# A minibinder against a DinB family protein

A tryptophan on a helix, flanked by acidic side chains, marked the binding site on this DinB family protein from Actinomycetota. Histidines lay nearby, along with loops rich in aspartate. Structures and binding effects alike were evaluated by computer, not measured.

Target sequence: MDRPRFVPMPLVGYPERIAAALWSLEDTRTRTLEGLDEVDPTWLDVVVPGSTNTIAGLLYHVAAIELDWLYSEILESDDYPSDIVALFPDDVRDDQGQLVRAAGEPVENHLGRLAVVRTHFLSRMREIDAGDFTRERSLESYDVTPEWVIHHLSQHEAEHRGQIGEIATRLGSS

Starting binder, 82 residues: FSHFANLSEEEMEELAEIVAERLIERFERYYERTGNLRKAVRRFKKRAKRVLNREAEANMAFYHELKERLDEIAEELEALLD

A model of the two together, with the target as the first chain:
Amino acid sequence: MDRPRFVPMPLVGYPERIAAALWSLEDTRTRTLEGLDEVDPTWLDVVVPGSTNTIAGLLYHVAAIELDWLYSEILESDDYPSDIVALFPDDVRDDQGQLVRAAGEPVENHLGRLAVVRTHFLSRMREIDAGDFTRERSLESYDVTPEWVIHHLSQHEAEHRGQIGEIATRLGSS
Amino acid sequence: FSHFANLSEEEMEELAEIVAERLIERFERYYERTGNLRKAVRRFKKRAKRVLNREAEANMAFYHELKERLDEIAEELEALLD
């Protein structure tokens, strides 16, 4: 029986450094989706005592943040495509600064947002060359490179996957 | 992502003004380039929300300080449309 191999699988058709970073982002998504196989769809909108977030809200947030970081920090553009914007009828946060819950939608809508944003993300990343990938953008309160953004998006999704897992564990234990 | 952790209230107010100035500069560049005041105001408000989302992930106290300032500016810009 062959030994398991833990090796990066860089995406085809990107410069080497970008391809490796995108593999990490894709691997993180794979783990998110595998975790969702254990989530009962009736749990998506359930508020667990002691938590301010729902599974649905966290999925909406992951997709929205990926889109925002792509445009603001990587592409340096405010010109979001209208068909993708239409998938996000709510702001990410309410007037109190809390994540919106994106309630009342089937799991297919949540998965669809993730997939549409990721497909668009990967497509736009083909426009980024190796030099631009490590060039700093000056934002309102910090400087950042696209390389760091992809690292951050992997960490961000993994963190929220952990939150989703905790909610699911609590609901499954009841 | 905690680039503003451990800020005093005075430091948060001062930093909020710096961030607001950068957003105003972005607004002014767009308006100077296009002449479209209504769209420039809409873009300012959308950009402000995105910036606020970044700060909310790092420091909620700073988020609230910045939101107060950006909401005031948005009202002033909206008044120019009337």

Each trial made one or more replacements in the incumbent, the best binder so far, and was judged against it.

## Trial 1: L23N, K49W and E57Q

L23N, K49W and E57Q left a much weaker predicted binder and were discarded. The original residues had touched the target's E140, paired with its D91 and hydrogen-bonded to its H61, respectively. The variant could not be placed reliably, so its new contacts were unknown.

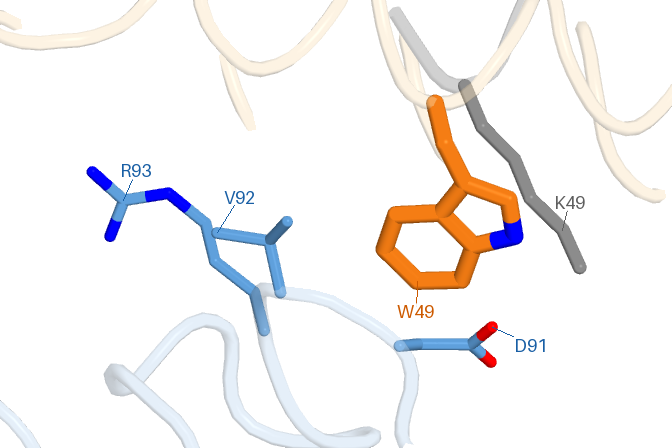
K49W near target D91, V92 and R93, with the old side chain gray, the new one orange and target residues blue. Only one of the repeated predictions is pictured each time, with dashes for its possible hydrogen bonds; some don't hold up in repeat predictions, and the text doesn't count them.

## Trial 2: R54K

In this model, R54K appeared to improve binding, and it entered the incumbent. Lysine on helix 3 kept arginine's salt bridge to target E73 and its contact with W69, while resting against D68 instead of bonding to its backbone. Binder E57 gained a hydrogen bond to target H156. The slimmer cation may have fitted better beside the tryptophan.

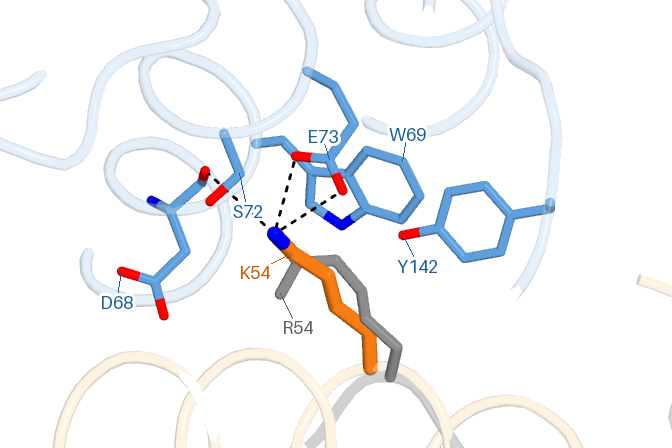
R54K among target D68, W69, S72, E73 and Y142.

## Trial 3: F1W

F1W was classed as neutral for predicted affinity and was not kept. Phenylalanine at the binder's tip already lay against target W69, Y142 and W148. The larger indole also reached H152, to no evident benefit.

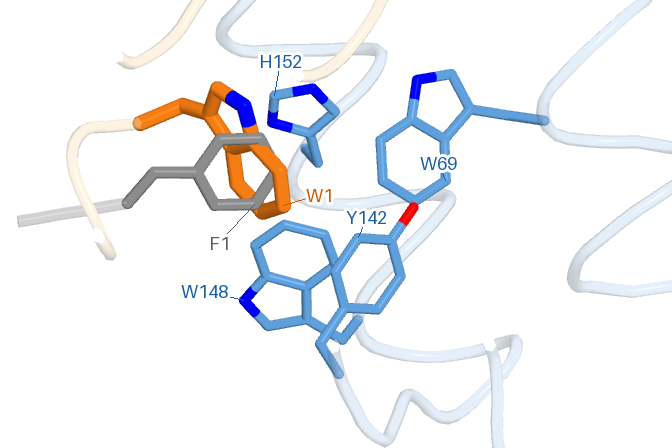
F1W by target W69, Y142, W148 and H152, with the old binder laid onto the new pose.

## Trial 4: N53D, E55I and E65V

In terms of predicted binding, N53D, E55I and E65V improved on the incumbent and were carried forward. Binder D53 kept contact with target V92 and added R93, although it approached the like-charged D68. I55 only grazed target S141, giving up a hydrogen bond, and binder position 65 made no lasting contact in either form. These mixed changes did not explain the gain.

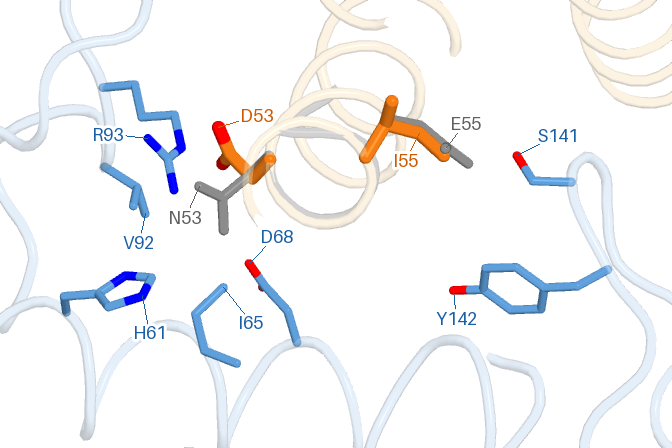
N53D and E55I near target H61, D68, V92, R93 and S141.

## Trial 5: R47L, E57D and A61D

R47L, E57D and A61D were likely a large setback and were dropped. Leucine could touch target D78 but not replace arginine's salt bridges to D78 and E140, and binder R50 also lost its bridge to D78. The shorter D57 still engaged target H61, H156 and R93, while binder position 61 remained without a steady partner. Lost charge pairing was the most plausible cause.

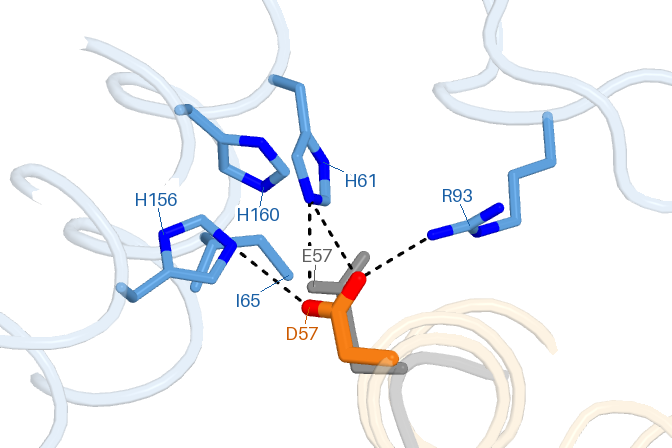
E57D among target H61, R93, H156 and H160.

## Trial 6: R43Y, R50A and K54F

With R43Y, R50A and K54F, computed binding fell sharply, and the incumbent stood. Three cations vanished from helix 3, along with salt bridges to target D78, D79 and E73 and a hydrogen bond to Y80. Y43 lay against D78, A50 scarcely reached D68, and F54 met W69, Y142 and H152. Aromatic packing apparently could not compensate on so acidic a surface.

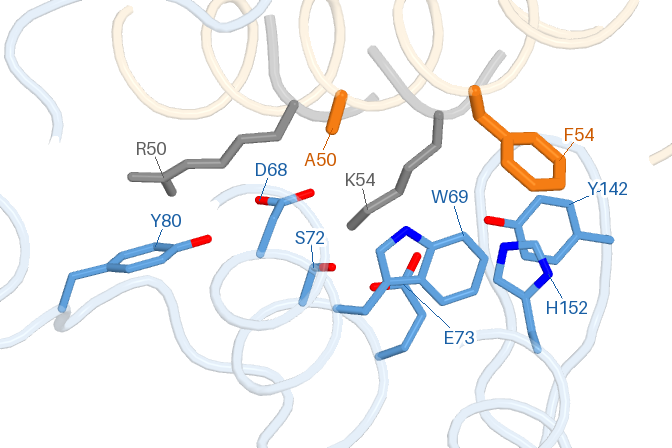
K54F and R50A near target D68, W69, E73, Y80, Y142 and H152.

## Trial 7: Y63K

Y63K left a far weaker predicted binder and was rejected. The tyrosine on helix 4 had rested on target G97, whereas lysine merely brushed G97 and D95. Glycine leaves its backbone exposed, and a flat ring probably covered it better than a flexible chain.

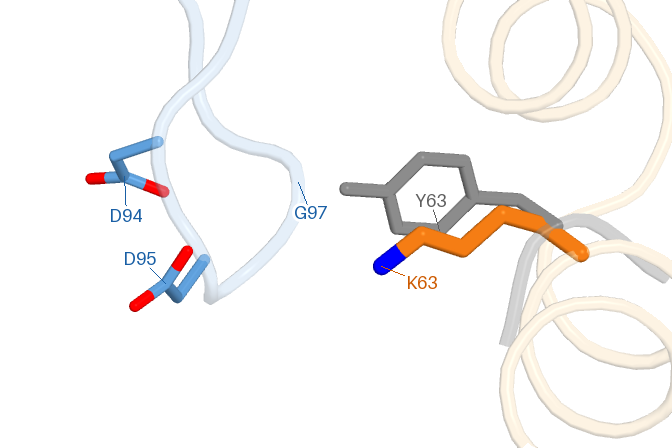
Y63K beside target D94, D95 and G97.

## Trial 8: R22H

R22H appeared to worsen binding in the model and was set aside. Arginine on helix 2 had hydrogen-bonded to the backbone of target L139 and lain against E140. Histidine kept the E140 contact and bonded to that residue's backbone instead. Its shorter, largely neutral side chain may have suited this acidic loop less well.

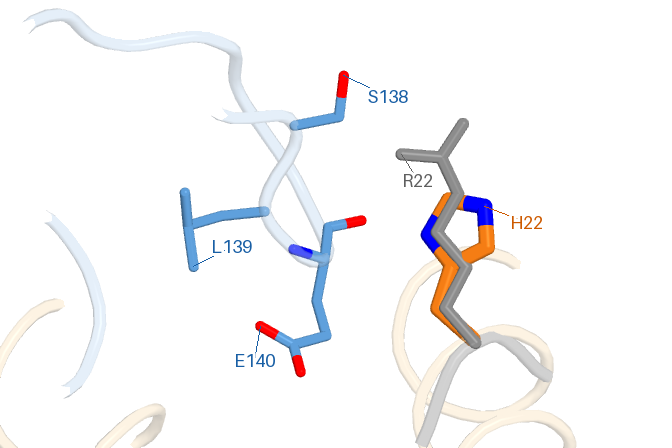
R22H at target S138, L139 and E140.

## Trial 9: R22E, L23F and R43K

R22E, L23F and R43K were together classed as reducing predicted affinity and were not adopted. Binder E22 and F23 both still touched target E140, but the bond to the L139 backbone disappeared. K43 paired with target D78 alone, where arginine had also held D79, and binder R26 shifted from D78 toward E140. Any of these losses could have contributed.

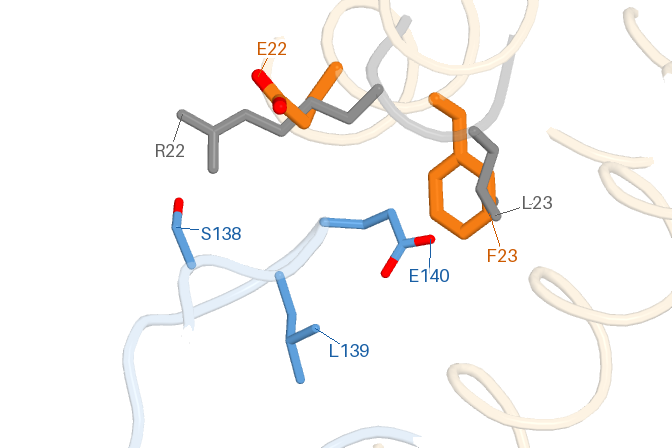
R22E and L23F at target S138, L139 and E140.

## Trial 10: R26N, R47L and K54L

For predicted binding, R26N, R47L and K54L were a long step backward, and the incumbent remained. The original cations had formed salt bridges with target D78, E140 and E73, which neutral side chains cannot do. No trustworthy arrangement of the complex emerged, so that explanation remained tentative.

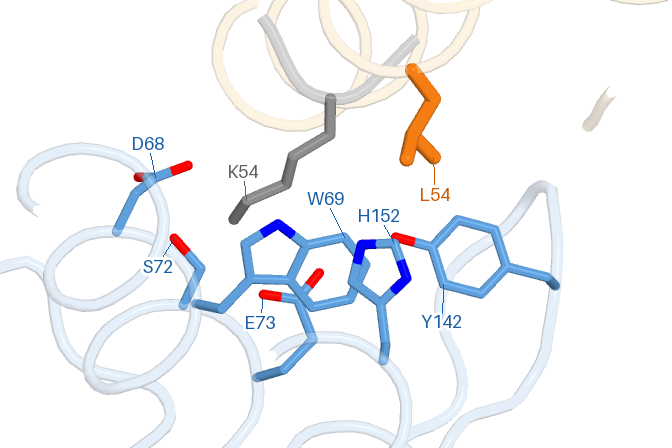
K54L among target D68, W69, E73, Y142 and H152.

## Trial 11: R26H, K54R and M60I

R26H, K54R and M60I were likely a severe setback and were discarded. Binder H26 touched target E140 in place of a salt bridge to D78. R54 retained the target's W69 and E73 but lost D68, and I60 gave up methionine's contact with target G97. The result agreed with the earlier preference for lysine at 54, without isolating it.

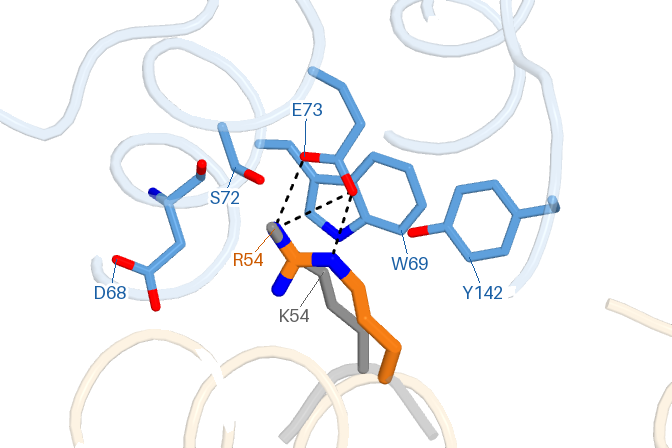
K54R among target D68, W69, S72, E73 and Y142.

## Trial 12: F1W, F4L and V19T

F1W, F4L and V19T raised computed binding and joined the incumbent. Threonine, similar in shape to valine, added hydrogen bonds to target S141 and the backbone of E140. Binder W1 kept the target's W69, W148 and H152 but left Y142, which L4 still touched, and binder L15 took up L4's lost contact with S141. The new hydrogen bonds were a plausible source of the gain, though V19T was never tested alone.

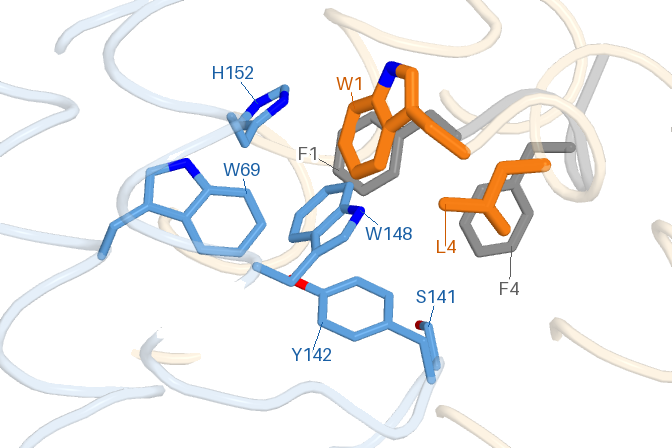
F1W and F4L by target W69, S141, Y142, W148 and H152.

## Trial 13: A56E

A56E left a weaker predicted binder and was not retained. Glutamate preserved alanine's contact with target R93 and added a salt bridge, so the contacts did not explain the loss. Binder E57 already paired with R93, and a further acid may have cost more than it returned.

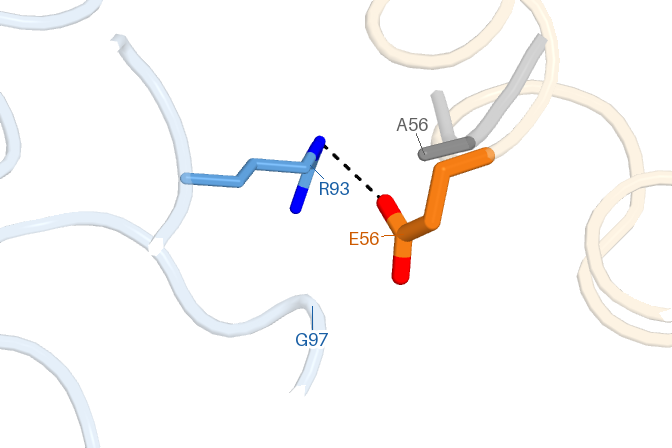
A56E near target R93 and G97.

## Trial 14: R26K, K54S and Y63Q

In this model, R26K, K54S and Y63Q appeared to bind far worse and were rejected. They altered the binder's partner for target D78, removed the cation facing E73 and took the ring off G97. The variant's position on the target was too uncertain to assign new contacts.

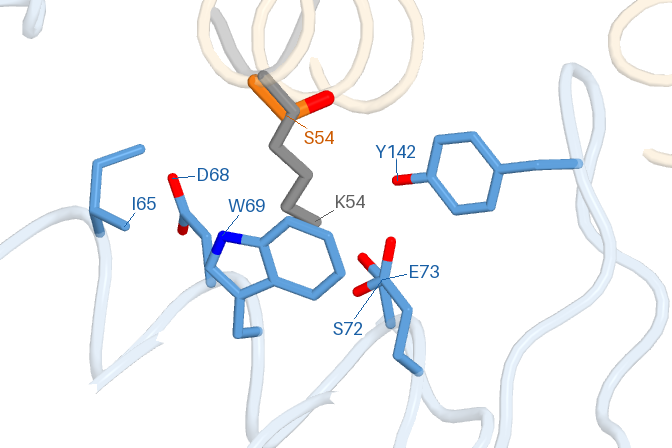
K54S near target D68, W69, E73 and Y142, with the variant laid onto the earlier design's pose.

## Trial 15: R22Y

R22Y was classed as strongly reducing predicted affinity and was dropped. Tyrosine lay along target S138, L139 and E140 and bonded to the S138 backbone. Like histidine and glutamate before it, however, it lacked arginine's positive charge and bond to the L139 backbone, which seemed to matter more than broad contact.

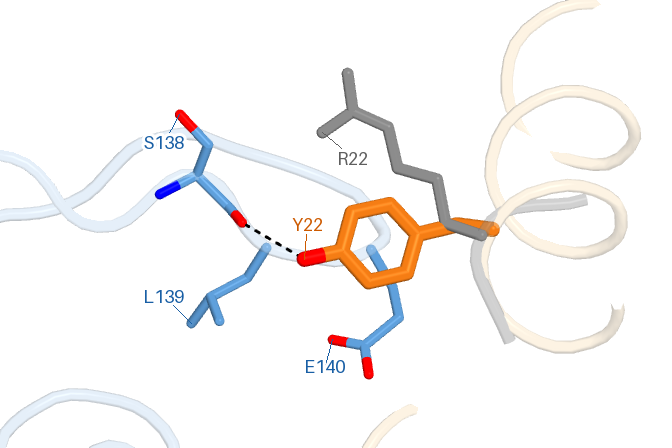
R22Y at target S138, L139 and E140.

## Trial 16: T19N, R26K and I55M

In predicted binding, T19N, R26K and I55M fell far behind the incumbent and were discarded. Binder N19 kept the hydrogen bond to target S141 but lost the one to the E140 backbone, while M55 settled against target Y142. K26 switched from target D78 to E140, and binder R43 and R47 also released D78. The unravelling of that charge cluster probably accounted for much of the loss.

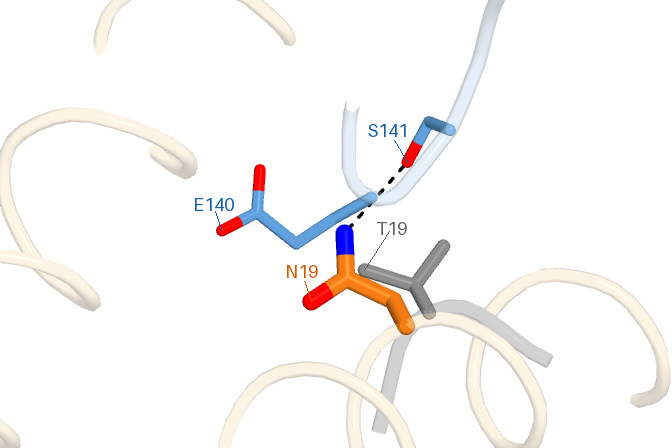
T19N beside target E140 and S141.

## What the target wanted

The best design came from trial 12 and was predicted to bind far better than the start, with a confidently modelled interface. It carried F1W, F4L, V19T, N53D, R54K, E55I and E65V.

Final binder: WSHLANLSEEEMEELAEITAERLIERFERYYERTGNLRKAVRRFKKRAKRVLDKIAEANMAFYHVLKERLDEIAEELEALLD

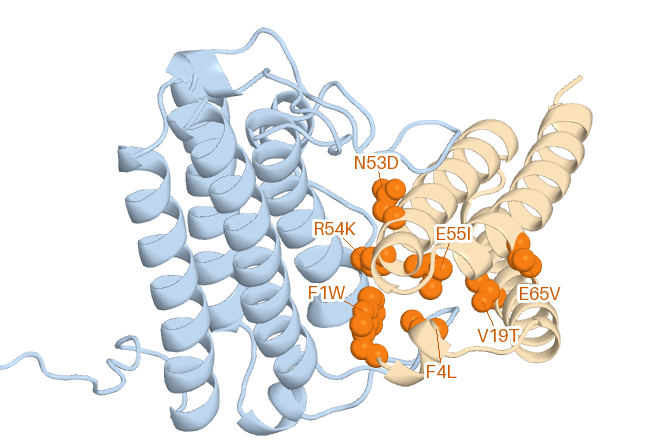
The final complex, with the target pale blue, the binder pale orange and side chains differing from the start as orange spheres.

The predictions favored binder arginines at 26, 43, 47 and 50 around target D78, although these were only ever replaced in combination. Single replacements gave firmer support to lysine at 54 against the target's W69 and E73, arginine at 22 along its L139 backbone, and tyrosine at 63 over its G97.

The favored design also offered a small hydroxyl at 19 to target E140 and S141, an acid at 57 to the target's histidines and R93, and either phenylalanine's or tryptophan's kind of aromatic surface at 1 to W69 and W148. The predictions argued against stripping cations from the acidic patch, putting a ring at 22 or lysine at 63, and exchanging the alanine at 56 for glutamate, even to gain a salt bridge.